Student: The target is a DUF2218 domain-containing protein from Acinetobacter: MMNSSAHIQTTQASRIAKRLLNHWKHKFDVVDNATLYQIMMPTATILLMPQTDELVVKIQVKDAATDLSYLEQVVLDHLSRMAQTELSAVWQHH

The starting design is a minibinder: SEEEELVEMFYEIEEKIDAGELEDAKKEVKKFLKKLKKYAKKEKLEKAVEIIEELQEELKKREPTKEYFEELMSRIFKGVFELNFENFFSF

A model of the two together, with the target as the first chain:
Amino acid sequence: MMNSSAHIQTTQASRIAKRLLNHWKHKFDVVDNATLYQIMMPTATILLMPQTDELVVKIQVKDAATDLSYLEQVVLDHLSRMAQTELSAVWQHH
Amino acid sequence: SEEEELVEMFYEIEEKIDAGELEDAKKEVKKFLKKLKKYAKKEKLEKAVEIIEELQEELKKREPTKEYFEELMSRIFKGVFELNFENFFSF
Repeated sequence: MMNSSAHIQTTQASRIAKRLLNHWKHKFDVVDNATLYQIMMPTATILLMPQTDELVVKIQVKDAATDLSYLEQVVLDHLSRMAQTELSAVWQHH
Repeated sequence: SEEEELVEMFYEIEEKIDAGELEDAKKEVKKFLKKLKKYAKKEKLEKAVEIIEELQEELKKREPTKEYFEELMSRIFKGVFELNFENFFSF
């Protein structure tokens, strides 16, 4: 139903995006294109686009019943853990 | 914390595998399994210890290929981390 995106300010974008991809490749199908990482969950697709000073995250919902707010929090929590610091995201819905 | 160190080692090993640094990955996997087993025994994670010991024996006999290491890391993730490191790997 609704898609979400955020621009997370970090100088570690590539490292944490790769680590998140590697974490979830054990649970889900993933695509590793160095500039675009994709994680295909049953209910959504997570896109990770590392930039120099930020990580762009998109969550594309496949099912209206999907708890988008939960996925947003899960992604942010994992990225923060991988960055070893608290990250901030302002999620924009489309 | 010891859990954070183990998680860091896991990701570093995966990065070496992805880069094709298989000799370095093998050395790091050996160190990681020893440390993970010590942790699992301390925390009384009996099934985790069994999985780790099985992987240690396989590593002695298997050719160290990228495909094997990817399988090994997946078995650690699913059999040890996902079940026992909920604060780090829940969901």

Where do they meet?

Tutor: At a mostly helical target surface, with basic residues such as Lys18, Arg19 and Lys27, histidines at 23, 26 and 78, and nonpolar Val74 and Met82. The binder uses its first and fourth helices and its C-terminal loop. All structures and binding changes here are computed, not measured.

Student: What does Phe77Tyr/Phe91Ile do to the binder?

Tutor: In helix 4, Phe77 rests against target His23, His26 and Lys27. Terminal Phe91 touches target Val74, and its backbone hydrogen-bonds to Lys27. Predicted affinity is essentially unchanged, so the start remains the working design. Tyr77 loses the His23 contact, and Ile91 retains only Val74; those losses seem to cost little.

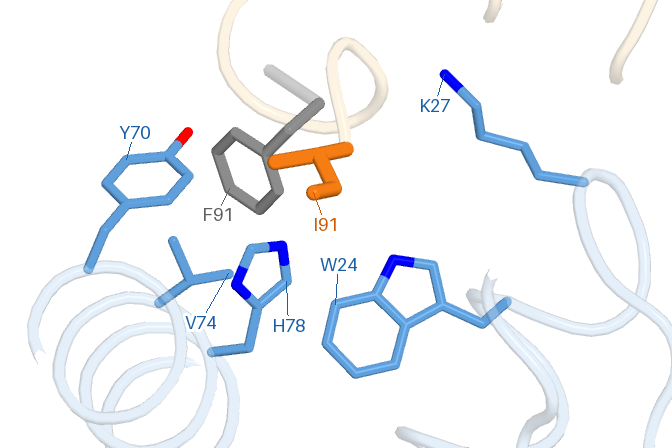
Phe91Ile near target Trp24, Lys27, Tyr70, Val74 and His78, with the old side chain gray, the new one orange and target residues blue. Each close-up shows one of several predicted models, with close polar atoms joined by dashes; the text goes by what most predictions agree on, which may be fewer bonds.

Student: What about Glu14Arg/Ser74Pro?

Tutor: Glu14, in helix 1, touches target Asn22 and hydrogen-bonds to His26, which Ser74 in helix 4 only grazes. The mutant is strongly disfavored by the calculation, and no reliable pose emerges. Arginine brings positive charge to a basic surface, and proline may distort the helix.

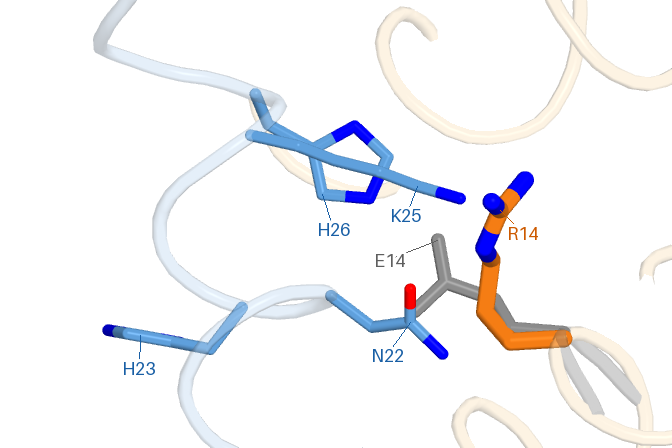
Glu14Arg overlaid on the earlier design's pose, with target Asn22, His23, Lys25 and His26.

Student: And Tyr11Phe/Phe88Leu?

Tutor: Tyr11 lies against target Arg19, His23 and Met82, hydrogen-bonding to His23, while loop residue Phe88 leans on target Arg81. Predicted affinity falls, and the binder's placement becomes uncertain. Losing the hydroxyl could matter, as could removing the ring beside arginine.

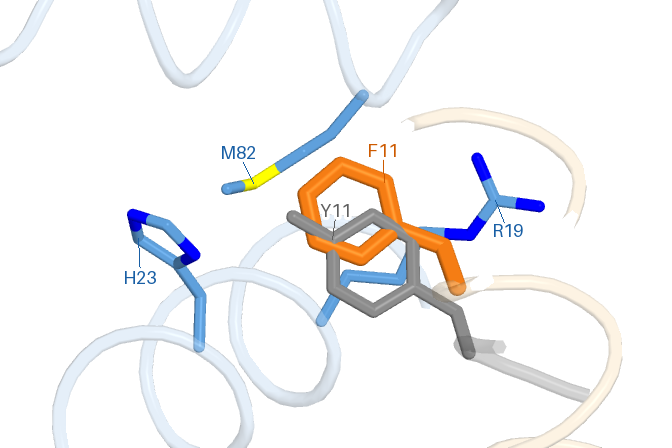
Tyr11Phe with target Arg19, His23 and Met82.

Student: How does Glu14Leu/Ser74Tyr fare?

Tutor: It replaces the same two neighbors of target His26 and is computed to be highly unfavorable, with no dependable pose. Leucine cannot make the glutamate's hydrogen bond, and tyrosine may be too bulky.

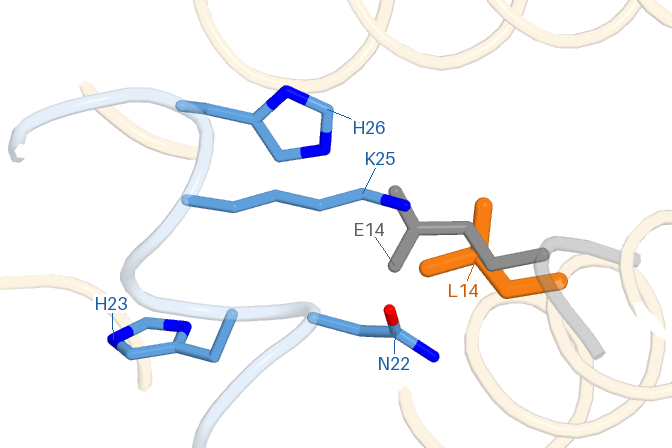
Glu14Leu with target Asn22, His23, Lys25 and His26.

Student: What happens with Glu15His/Phe77Leu?

Tutor: Glu15 forms a salt bridge with target Arg19, and Phe77 covers His23, His26 and Lys27. Predicted affinity falls sharply, leaving the pose unresolved. The mutant gives up both a complementary charge and an aromatic face, and either could be responsible.

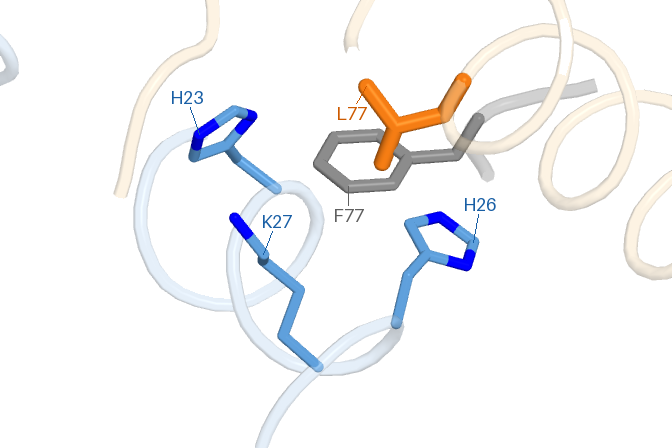
Phe77Leu with target His23, His26 and Lys27.

Student: And Ser74His/Phe91Ile?

Tutor: Ser74 skims target His26, while Phe91 meets target Val74 and Lys27. This pair is strongly favored by the calculation and becomes the working design. His74 both packs against target His26 and hydrogen-bonds to it. Ile91 stays on target Val74, its backbone now bonding to His23 and His78 instead of Lys27. Histidine probably offers reach that serine lacks, but Ile91 also sits differently than before, so neither earns sole credit.

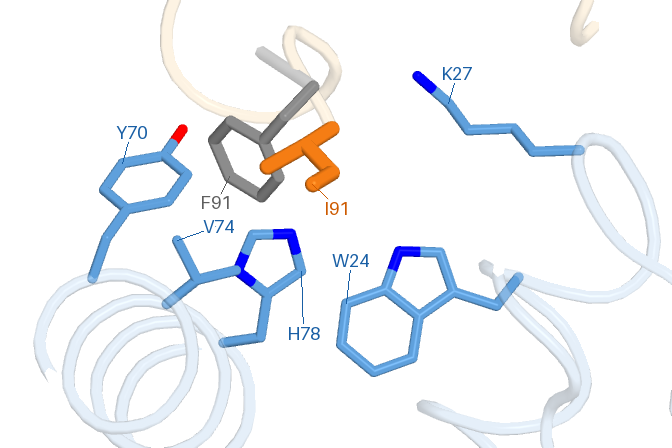
Phe91Ile with target Trp24, Lys27, Tyr70, Val74 and His78.

Student: What if we add Glu15Asp/Phe77Tyr?

Tutor: Glu15 still pairs with target Arg19, and Phe77 spans His23, His26 and Lys27. Predicted affinity rises, and both substitutions join the working design. Asp15 preserves the salt bridge, Tyr77 contacts only His26, and Ile91 gains target Trp24. However, Tyr11 loses His23, including the hydrogen bond, and Glu14 loses Asn22. The terminus may settle better, though the contacts do not clearly explain the gain.

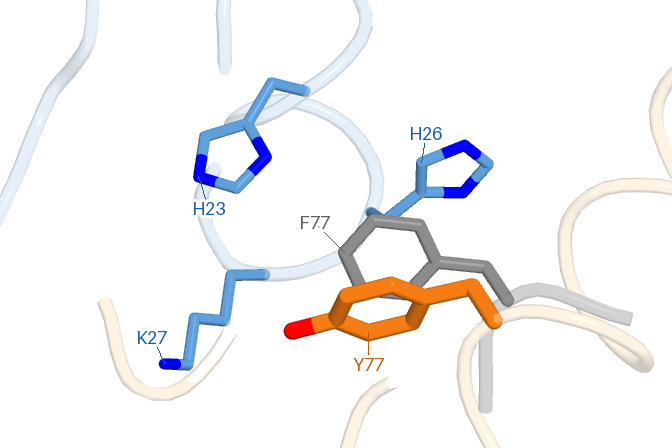
Phe77Tyr with target His23, His26 and Lys27.

Student: What does Val7Leu/Lys78Arg do?

Tutor: Neither binder residue, in helices 1 and 4 respectively, has a lasting target contact. The mutant is heavily disfavored by the calculation. Leu7 just brushes target Arg81, and Arg78 brushes His26, too little to explain such a drop.

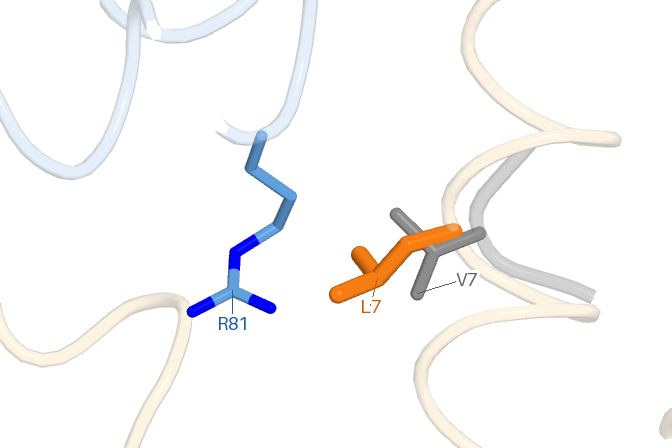
Val7Leu with target Arg81.

Student: And Asp18Asn/Phe88Glu?

Tutor: Binder Asp18, in helix 1, touches target Lys18 and hydrogen-bonds to Asn22, while Phe88 rests on Arg81. Predicted affinity falls steeply. Asn18 keeps the lysine contact without the hydrogen bond, Glu88 trades packing for a backbone bond to Arg81, and Ile91 leaves target Tyr70. An acid beside arginine apparently fails to offset these losses.

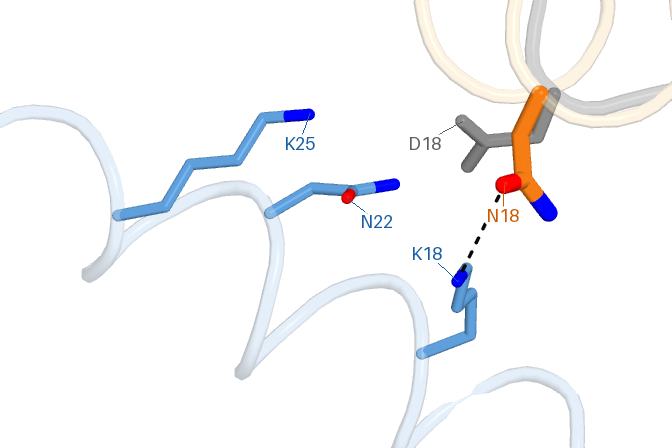
Asp18Asn with target Lys18, Asn22 and Lys25.

Student: How about Tyr11Thr/Phe32Leu?

Tutor: Tyr11 now contacts target Arg19 and Met82; Phe32, in helix 2, has no persistent target partner. The pair is computed to be very unfavorable. Thr11 reaches only Arg19. Glu14 regains Asn22, but the backbone bonds from binder Ser90 to Lys27 and Ile91 to His23 disappear. Threonine may be too short, or Leu32, still off the interface, may unsettle the fold.

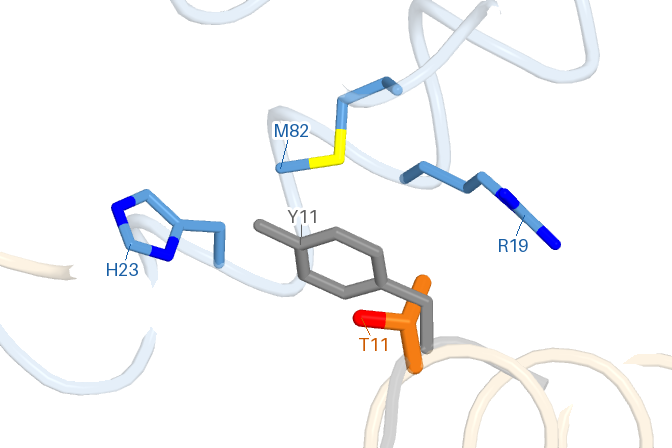
Tyr11Thr with target Arg19, His23 and Met82.

Student: What comes of Asp18Glu/His74Asn?

Tutor: Asp18 engages target Lys18 and Asn22, and His74 holds target His26. Predicted affinity falls a long way, and no trustworthy pose is found. Glutamate keeps the charge but may overreach, while asparagine lacks histidine's ring for packing.

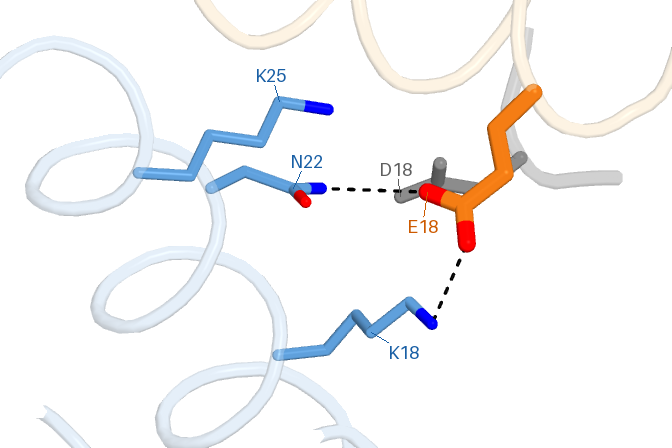
Asp18Glu with target Lys18, Asn22 and Lys25.

Student: And Glu70Ser/Ile91Asn?

Tutor: Binder Glu70, in helix 4, hardly reaches target Lys25. Ile91 nestles against target Trp24, Tyr70 and Val74, with backbone bonds to His23 and His78. The mutant is strongly disfavored by the calculation. Ser70 has no stable contact, and Asn91 keeps only target Tyr70. Phe88 releases Arg81 and Ser90 releases Lys27, although Tyr11 recovers His23 and Glu14 recovers Asn22. A polar side chain probably suits that hydrophobic patch poorly, loosening the loop.

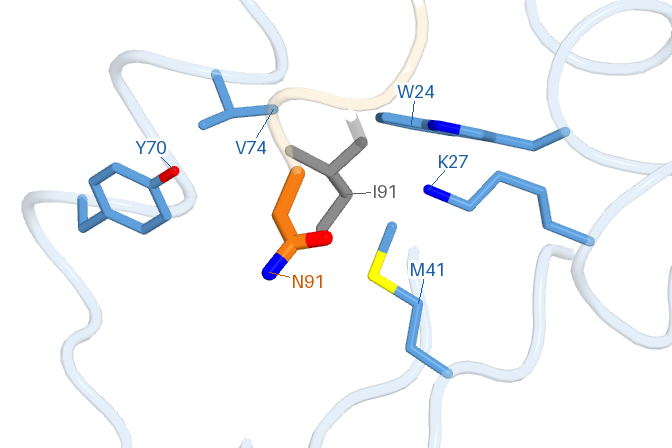
Ile91Asn with target Trp24, Lys27, Met41, Tyr70 and Val74.

Student: What about Glu14Lys/Glu82Ile?

Tutor: Glu14 hydrogen-bonds to target His26, and binder Glu82, in helix 4, now only grazes Lys27. This is computed to be highly unfavorable, with the pose in doubt. Removing two acids and adding a base plausibly weakens attraction to this basic site.

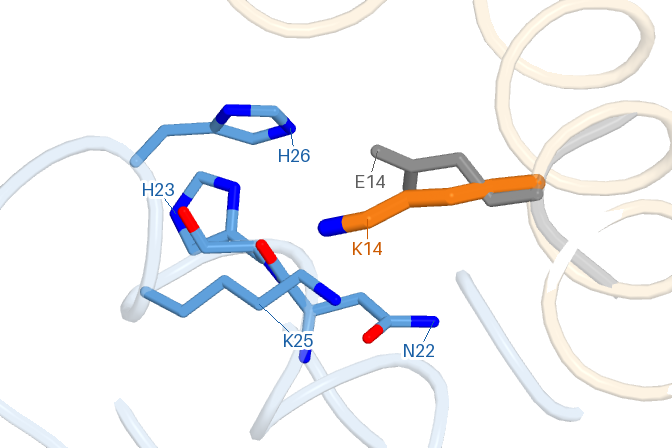
Glu14Lys overlaid on the earlier design's pose, with target Asn22, His23, Lys25 and His26.

Student: And Glu14Asp/Glu70Asp?

Tutor: These shorten the acid bonded to target His26 and the one skirting Lys25. Predicted affinity falls sharply. Asp14 touches Asn22 but misses His26, while Asp70 stays marginal. Phe10 also loses His26, though Ile91 gains target Met41. With charge preserved, the result suggests that reach matters, most likely at position 14.

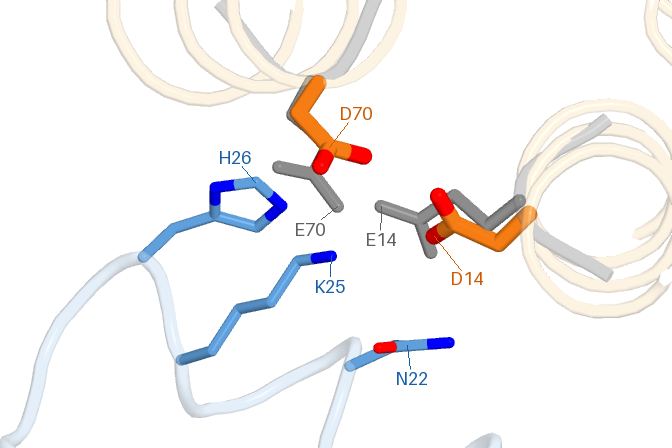
Glu14Asp and Glu70Asp with target Asn22, Lys25 and His26.

Student: How does Glu14Asn/Asp18Ile do?

Tutor: These acids hydrogen-bond to target His26 and Asn22, respectively. Replacing them is heavily disfavored by the calculation, and no convincing pose remains. Both charges go; asparagine is probably too short, and isoleucine's side chain cannot hydrogen-bond.

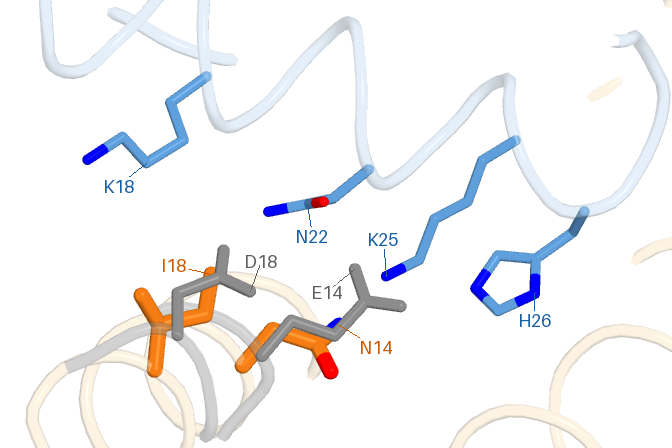
Asp18Ile and Glu14Asn with target Lys18, Asn22, Lys25 and His26.

Student: And Glu8Lys/Ser90Asn?

Tutor: Glu8, in helix 1, makes a salt bridge with target Arg19, and the backbone of loop residue Ser90 bonds to Lys27. The mutant is computed to be very unfavorable, without a reliable pose. Lysine would likely repel Arg19, and asparagine might reshape the loop.

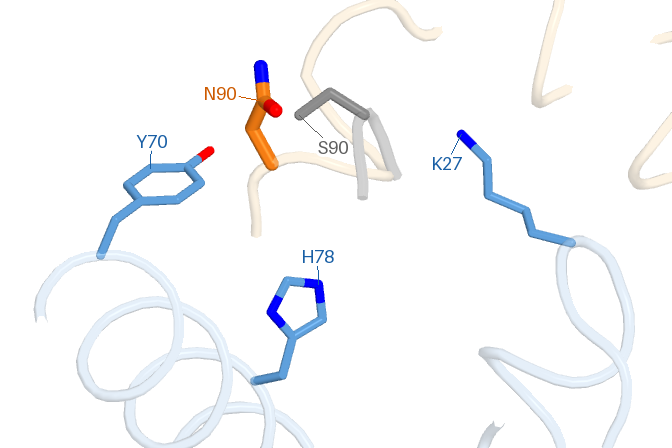
Ser90Asn with target Lys27, Tyr70 and His78.

Student: Which design is best overall?

Tutor: The one carrying Glu15Asp/Ser74His/Phe77Tyr/Phe91Ile, with a confidently modelled interface and predicted affinity far above the start: SEEEELVEMFYEIEDKIDAGELEDAKKEVKKFLKKLKKYAKKEKLEKAVEIIEELQEELKKREPTKEYFEELMHRIYKGVFELNFENFFSI

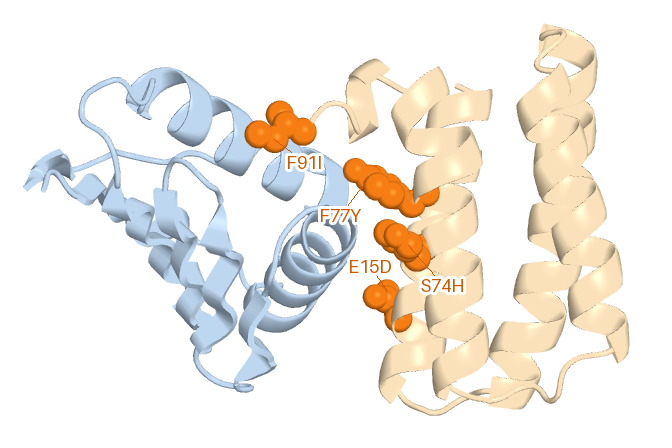
The final complex, with the target pale blue, the binder pale orange and side chains that differ from the start as orange spheres.

Student: So what does this target want from a binder?

Tutor: The predictions favor an acidic first helix: Glu8 and Asp15 for target Arg19, Asp18 for target Lys18 and Asn22, and Glu14 with the length to reach His26. They favor rings around that histidine, from binder Phe10, His74 and Tyr77, and Tyr11 across target Arg19 and Met82. In the loop, Phe88 covers target Arg81, Phe89 meets His23, and Ile91 fills the hydrophobic patch at target Trp24, Tyr70 and Val74, while the backbone at 90 and 91 supplies hydrogen bonds.

Substitutions come in pairs, so individual roles remain inferences. Still, the predictions argue against positive charge at binder positions 8 and 14, resizing or neutralizing the acids at 14 and 18, removing the rings at 11, 74, 77 and 88, and placing a polar side chain at 91.